Side-chain replacements in a nanobody against a Sel1 repeat family protein from Segatella copri

Target: MKKERETANKYRQQALEGDLMAMNNMGVCYAQGIGVVEDHVMAFQWYMKAAELGDIYACYNVAECYYQGDGVEQDFERALHWYLIAAEKGDVQSQVNAANAFYLGQGTKEDHVKAHQWWLKAAQGGHLQSHSPRI

Starting nanobody, numbered sequentially along the chain: QVQLVESGGGLVRTGGSLRLSCAASGSISRYKSYKWYRQAPGLQREWIATIVSSGNTVYASSVEGRFTGSRENEETVYLYLNNLEPEDTAVYYCEVRIRGESESYWGQGTQVTVSS

Predicted structure:
Amino acid sequence: MKKERETANKYRQQALEGDLMAMNNMGVCYAQGIGVVEDHVMAFQWYMKAAELGDIYACYNVAECYYQGDGVEQDFERALHWYLIAAEKGDVQSQVNAANAFYLGQGTKEDHVKAHQWWLKAAQGGHLQSHSPRI
Amino acid sequence: QVQLVESGGGLVRTGGSLRLSCAASGSISRYKSYKWYRQAPGLQREWIATIVSSGNTVYASSVEGRFTGSRENEETVYLYLNNLEPEDTAVYYCEVRIRGESESYWGQGTQVTVSS
Repeated sequence: MKKERETANKYRQQALEGDLMAMNNMGVCYAQGIGVVEDHVMAFQWYMKAAELGDIYACYNVAECYYQGDGVEQDFERALHWYLIAAEKGDVQSQVNAANAFYLGQGTKEDHVKAHQWWLKAAQGGHLQSHSPRI
Repeated sequence: QVQLVESGGGLVRTGGSLRLSCAASGSISRYKSYKWYRQAPGLQREWIATIVSSGNTVYASSVEGRFTGSRENEETVYLYLNNLEPEDTAVYYCEVRIRGESESYWGQGTQVTVSS
């Protein structure tokens, strides 16, 4: 409890100073109840602040919020919009999720060509970079 | 319903490194988050890190800069422990929550022992 509160307070101060990673991390704290009372609406609002400023993790998190209806009304079209922003920035999971959306017609017209193009990009992105080797 | 196994603990000298693993049944996408805790003898369990589905990790101040959470595949979440100190000696636990549920699931823990 005390250590979680210290972490949340630090991120809040850093976020107020304009740190994008700290803004996204405040969203995580609210989503998980780390040092604050769990609040998915507050989590979404913090993620959105960071996402609008270009944080890749936050773009993915906003997309997930829209996809799940978590802290915001479910909206597959807006979820795909934010997955595509993260996918263009190289986020592999967002590339997979965008591909799935095109394949299933979730928030978009079904488009198997685009789906396969994004799955291919995700497979190539798995070659390029990680904290550990993978292919 | 959830099977969860931590592994990767061991005996290491001060300044050494270890990689802890948390393997919970099903894919990582099943879970809202993976939380790491530790408990030293005679002390209360303390939170040290939370790894979320995006791969983003938040840390307690005592381990920030030395410990790194990672999602490297669809099955296992890792915690890299670097620059270990004797004060890091503890049993390390992973806690998961299934998406849409409030109940927590815990493993049996993995022992980390740091000698001088």

Every structure and binding outcome here is a computational prediction, not a measurement.

The first design makes three replacements: Ser33 to Thr in CDR1, and Gly55 to Leu and Asn56 to Tyr in CDR2. Ser33 hydrogen-bonds to the target's Gln32 and Gly55 grazes its Tyr57, while Asn56 rests on that tyrosine and bonds to its Asn24 and Asn25. Predicted binding outlook: strongly negative. No reliable pose emerges. All three side chains grow, so crowding is plausible, but none can be singled out.

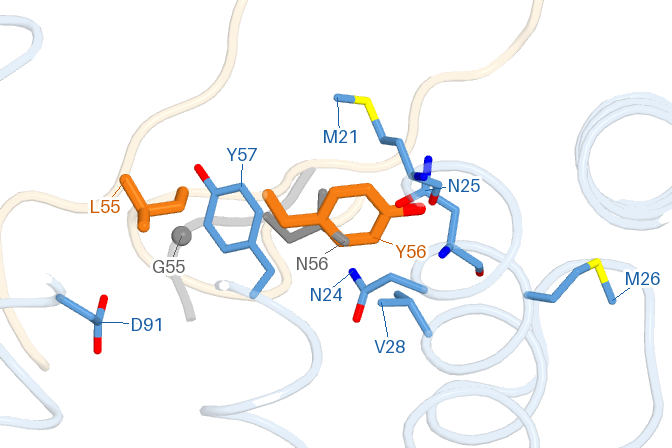
Asn56 to Tyr and Gly55 to Leu laid onto the earlier pose near target Asn24, Asn25 and Tyr57, with old side chains gray, new ones orange and target residues blue. The close-ups each come from a single predicted structure, whose polar contacts are dashed; a bond that most other predictions lack is treated as absent in the text.

Again from the starting sequence, Lys35 to Asn in CDR1 is paired with Val58 to Pro in CDR2. Lys35 bonds to the backbone of target Gln32, and Val58 sits against target Tyr11, Asn25 and Val28. This variant's modelled grip is much looser, and its placement is uncertain. Asparagine may lack the reach, or proline may distort the strand.

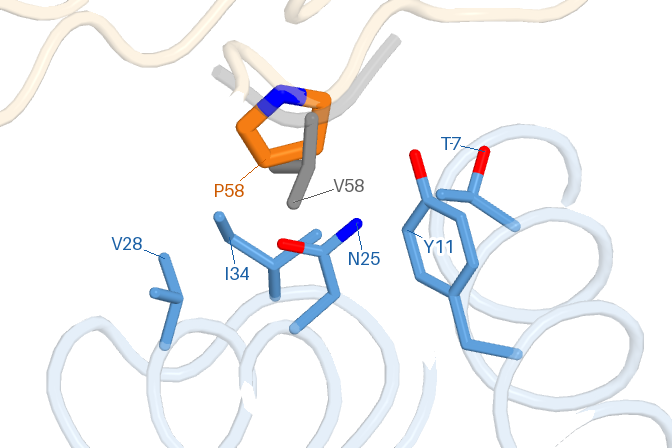
Val58 to Pro beside target Tyr11, Asn25 and Val28.

Ser33 to Gly removes the hydroxyl that bonds to target Gln32. As a result, predicted affinity is gained. Gly33 only brushes Gln32, but the binder's Thr50 now contacts that residue, and its Arg71 meets target Gln93. Losing the side chain may let the surfaces settle together. This design becomes the incumbent.

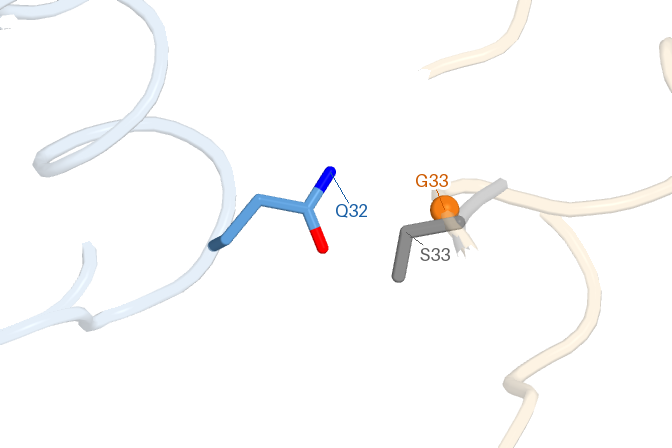
Ser33 to Gly beside target Gln32.

Asn56 to Arg changes only the CDR2 amide that bonds to target Asn24 and Asn25. Put simply, the binder is expected to stick far less tightly. Arginine keeps contact with target Tyr57, reaches Met21 and forms a salt bridge with Asp55, but both asparagine bonds disappear, as does one from binder Ser61 to target Glu6. The new charge pair apparently cannot substitute for a short, well-matched amide.

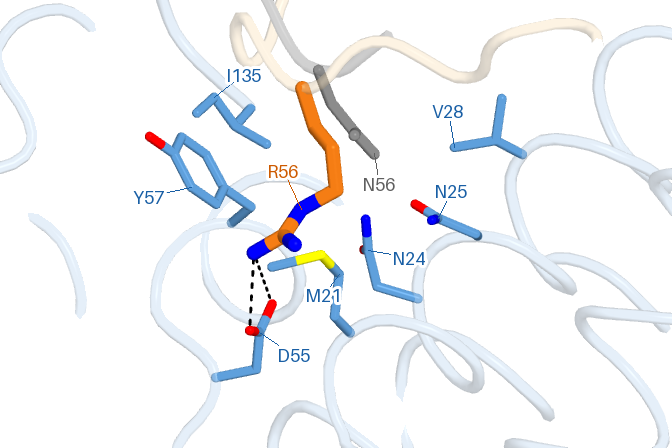
Asn56 to Arg among target Met21, Asn24, Asn25, Asp55 and Tyr57.

Arg97 to Lys alters a CDR3 residue that forms a salt bridge with target Glu38. Computed affinity turns out essentially unchanged. Lys97 holds no lasting contact, which suggests that this bridge contributes little. The incumbent keeps arginine.

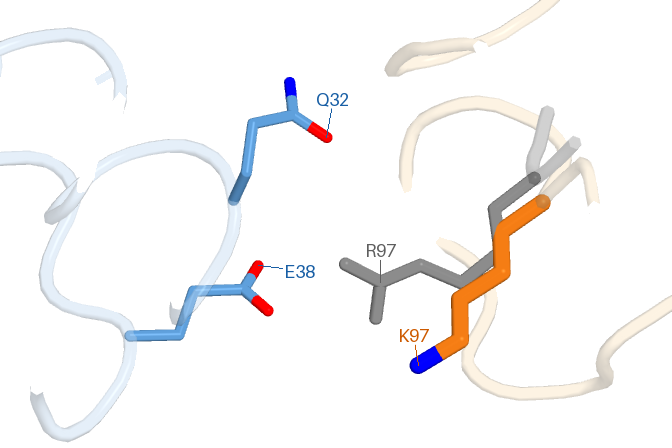
Arg97 to Lys near target Gln32 and Glu38.

The next design combines Val52 to Ile with Ser54 to Gly in CDR2, where Val52 lies against target Gln32 and Ser54 against target Tyr60. Predicted binding outlook: positive. Ile52 spans the target's Val28 and Gln32, while Gly54 skims its Tyr57 and Tyr60. Binder Asn56 gains a hydrogen bond to target Asn61, and binder Arg99 meets target Gln68. Fuller hydrophobic packing or a more accommodating turn could be responsible. Both replacements enter the incumbent.

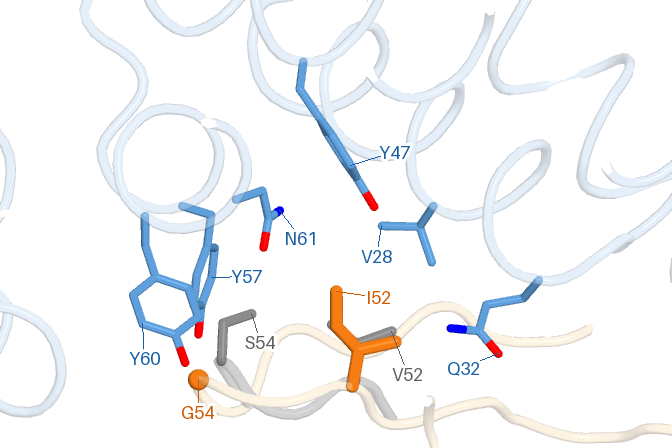
Val52 to Ile and Ser54 to Gly facing target Val28, Gln32, Tyr57 and Tyr60.

Thr50 to Gln replaces a CDR2 residue nestled against target Gln32 and Ile34. The variant's predicted grip is far looser, with no dependable pose. A longer polar side chain probably fits badly where compact threonine covers a partly hydrophobic surface.

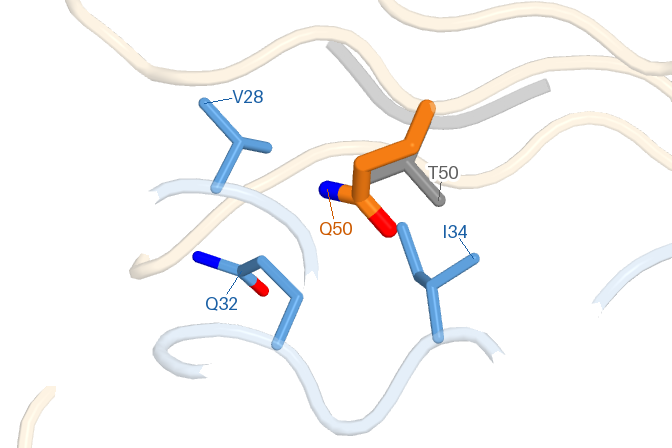
Thr50 to Gln near target Val28, Gln32 and Ile34.

Gly54 to Asp and Gly55 to Gln put side chains on the CDR2 turn. Both glycines lightly touch target Tyr57, and Gly54 also touches Tyr60. As a result of the pair, much modelled affinity is lost. Gln55 rests on Tyr57 and hydrogen-bonds to it, but Asp54 finds no stable partner, and binder Arg71 loses a bond to target Gln93. The turn may need small, flexible residues, which would also fit the earlier result with Leu55.

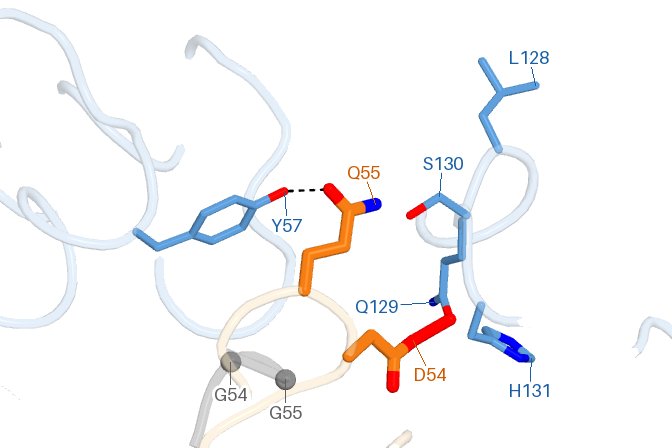
Gly54 to Asp and Gly55 to Gln near target Tyr57, with the old binder laid onto the new pose.

Lys32 to Ser and Lys35 to His in CDR1 accompany Arg99 to Ser in CDR3. Lys32 engages the target's Gln32, Glu38 and His40, Lys35 holds its Gln32 backbone, and Arg99 reaches its Glu64 and Gln68. The binder is predicted to stick much less tightly. His35 still bonds to Gln32, but neither serine keeps a contact. The pose shifts, and binder Arg71 and Arg97 lose their links to target Gln93 and Glu38. Removing long positive side chains from an acidic area is a likely cause.

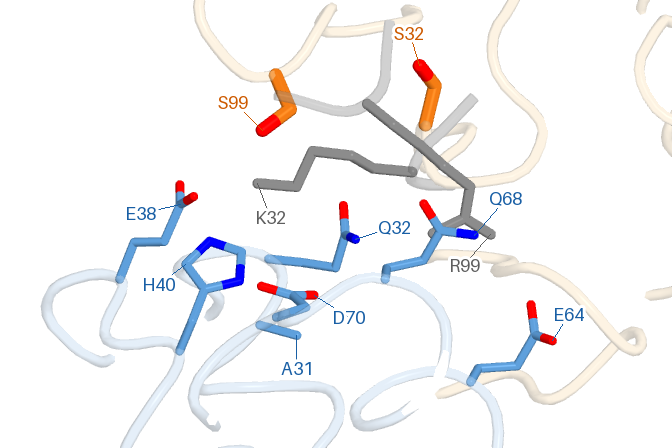
Lys32 to Ser and Arg99 to Ser near target Glu38, His40, Glu64 and Gln68.

In CDR2, Asn56 to Val comes with Tyr59 to Arg. Asn56 now bonds to target Asn24 and Asn61, and the Tyr59 backbone to target Thr7. Predicted affinity turns out far lower. Arg59 retains its backbone bond and adds one to target Tyr11, whereas Val56 merely leans on target Tyr57. The missing amide is the likelier cause, consistent with the other replacements at 56.

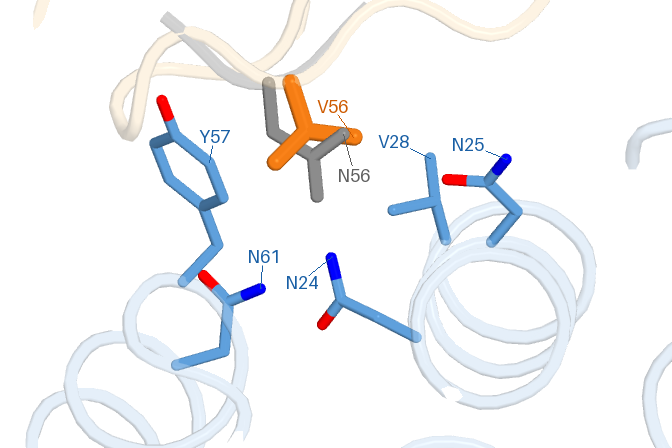
Asn56 to Val facing target Asn24, Tyr57 and Asn61.

Ser29 to Phe, Arg30 to Ser and Tyr34 to Phe change CDR1 residues that have no persistent target contact. Predicted binding outlook: positive. Ser30 grazes target Gln68, and neither phenylalanine engages the target. The binder's Gly33 gains a backbone bond to target Gln32, its Lys32 trades a bond to Gln32 for one to target Ala31, and its Arg71 loses the bond to Gln93. These contacts do not clearly explain the gain, though the loop may be better shaped. All three join the incumbent.

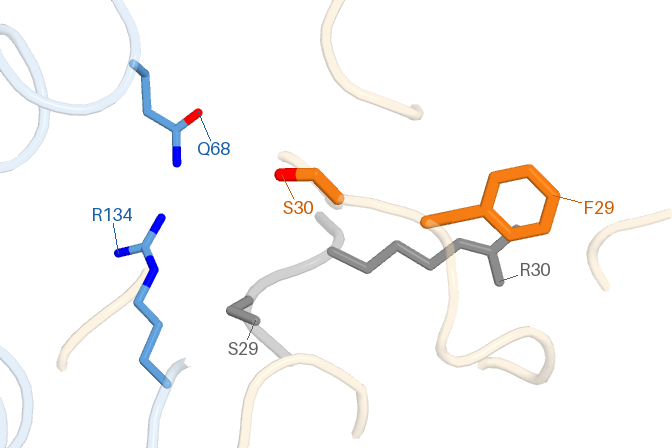
Arg30 to Ser and Ser29 to Phe near target Gln68 and Arg134.

Gly33 to Leu and Tyr59 to Thr alter two residues whose backbones bond to the target, at Gln32 and Thr7 respectively. This variant's computed grip is much looser. The nanobody adopts a different pose, with Leu33 on target Asp19 and Met21 and Thr59 out of steady contact. Leucine probably has no room at 33, although Thr59 may contribute.

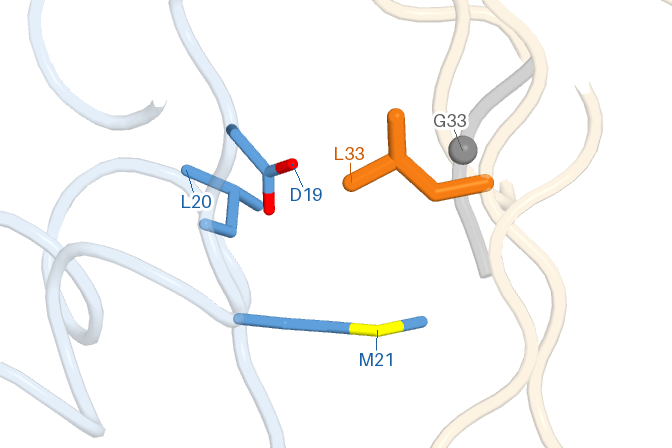
Gly33 to Leu near target Asp19, Leu20 and Met21, with the old binder laid onto the new pose.

Another design combines Lys32 to Tyr, Tyr59 to Thr and Arg99 to His. Lys32 contacts the target's Ala31, Glu38 and His40, Tyr59 its Thr7, and Arg99 its Gln68 and Asp70. As a result, predicted affinity is lost by a wide margin, and no trustworthy pose remains. Giving up two salt-bridging residues could explain this, but Thr59 again confounds the reading.

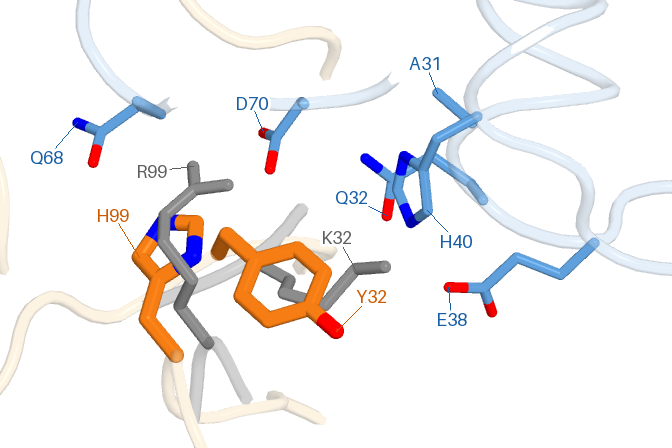
Lys32 to Tyr and Arg99 to His laid onto the earlier pose near target Glu38, His40, Gln68 and Asp70.

Tyr59 to Lys, made alone, changes the residue whose backbone bonds to target Thr7. Put simply, the binder is expected to stick about as before. That bond survives, though binder Ser61 loses its bond to target Glu6. The aromatic ring seems dispensable, as suits a main-chain contact. The incumbent stands.

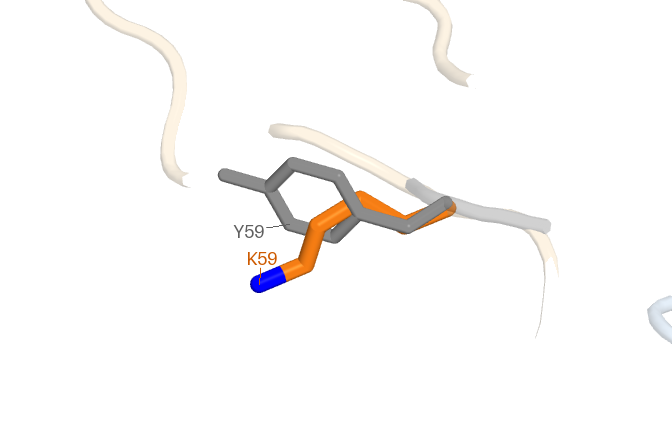
Tyr59 to Lys, with no target residue close enough to be drawn.

Ile52 to Ala in CDR2 is paired with Ile98 to Leu in CDR3. Ile52 covers target Val28 and Gln32, while Ile98 has no regular contact. Modelled affinity turns out much lower. Ala52 touches only Val28, and Leu98 stays unengaged. Binder Lys32 switches its bond from target Ala31 to Gln32, and binder Gly33 and Ser53 lose theirs to target Gln32 and Tyr60. New links from binder Glu46 and Asn56 to target Lys3 and Asn25 do not compensate. Lost bulk at 52 is the likelier cause.

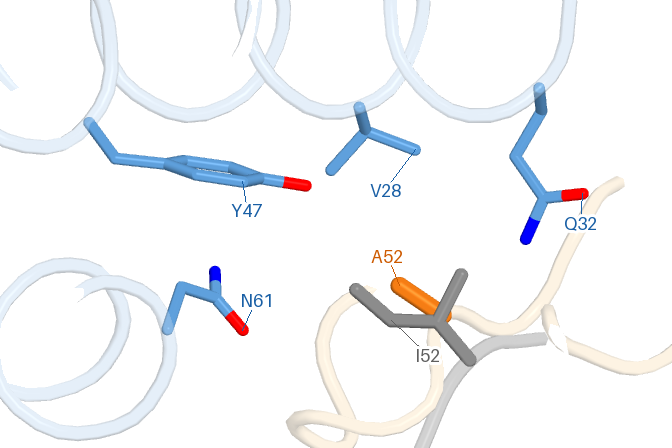
Ile52 to Ala facing target Val28 and Gln32.

The best design overall carries Ser29 to Phe, Arg30 to Ser, Ser33 to Gly, Tyr34 to Phe, Val52 to Ile and Ser54 to Gly. It is predicted to bind far better than the start, with a confidently modelled interface.

Its sequence: QVQLVESGGGLVRTGGSLRLSCAASGSIFSYKGFKWYRQAPGLQREWIATIISGGNTVYASSVEGRFTGSRENEETVYLYLNNLEPEDTAVYYCEVRIRGESESYWGQGTQVTVSS

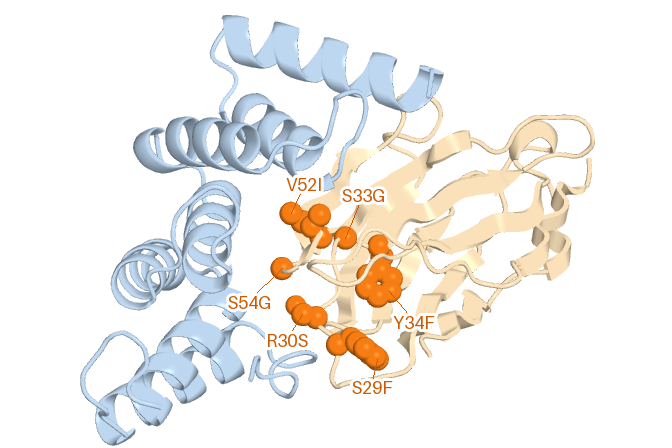
The whole final complex, with the target pale blue, the binder pale orange and side chains that differ from the start as orange spheres.

The predictions favor a binder that fits closely around the target's Val28, Gln32 and Ile34, with glycine at 33, compact threonine at 50 and a branched hydrophobic residue at 52. Binder Val58 and framework Trp47, the latter never varied, extend this packing toward target Tyr11 and Thr7. Position 56 is best left as asparagine, bonding to target Asn24 and Asn61, next to a glycine-rich turn.

Long positive side chains appear to suit the binder's positions 32, 35 and 99, facing target Glu38, the Gln32 backbone and Asp70 respectively, though these were changed only in combination. Positions 59 and 97 tolerate lysine. The predictions argue against added bulk at 33, 50, 54 or 55, shrinking 52, proline at 58, and trading the amide at 56 for a salt bridge, with only the results at 50 and 56 resting on single replacements.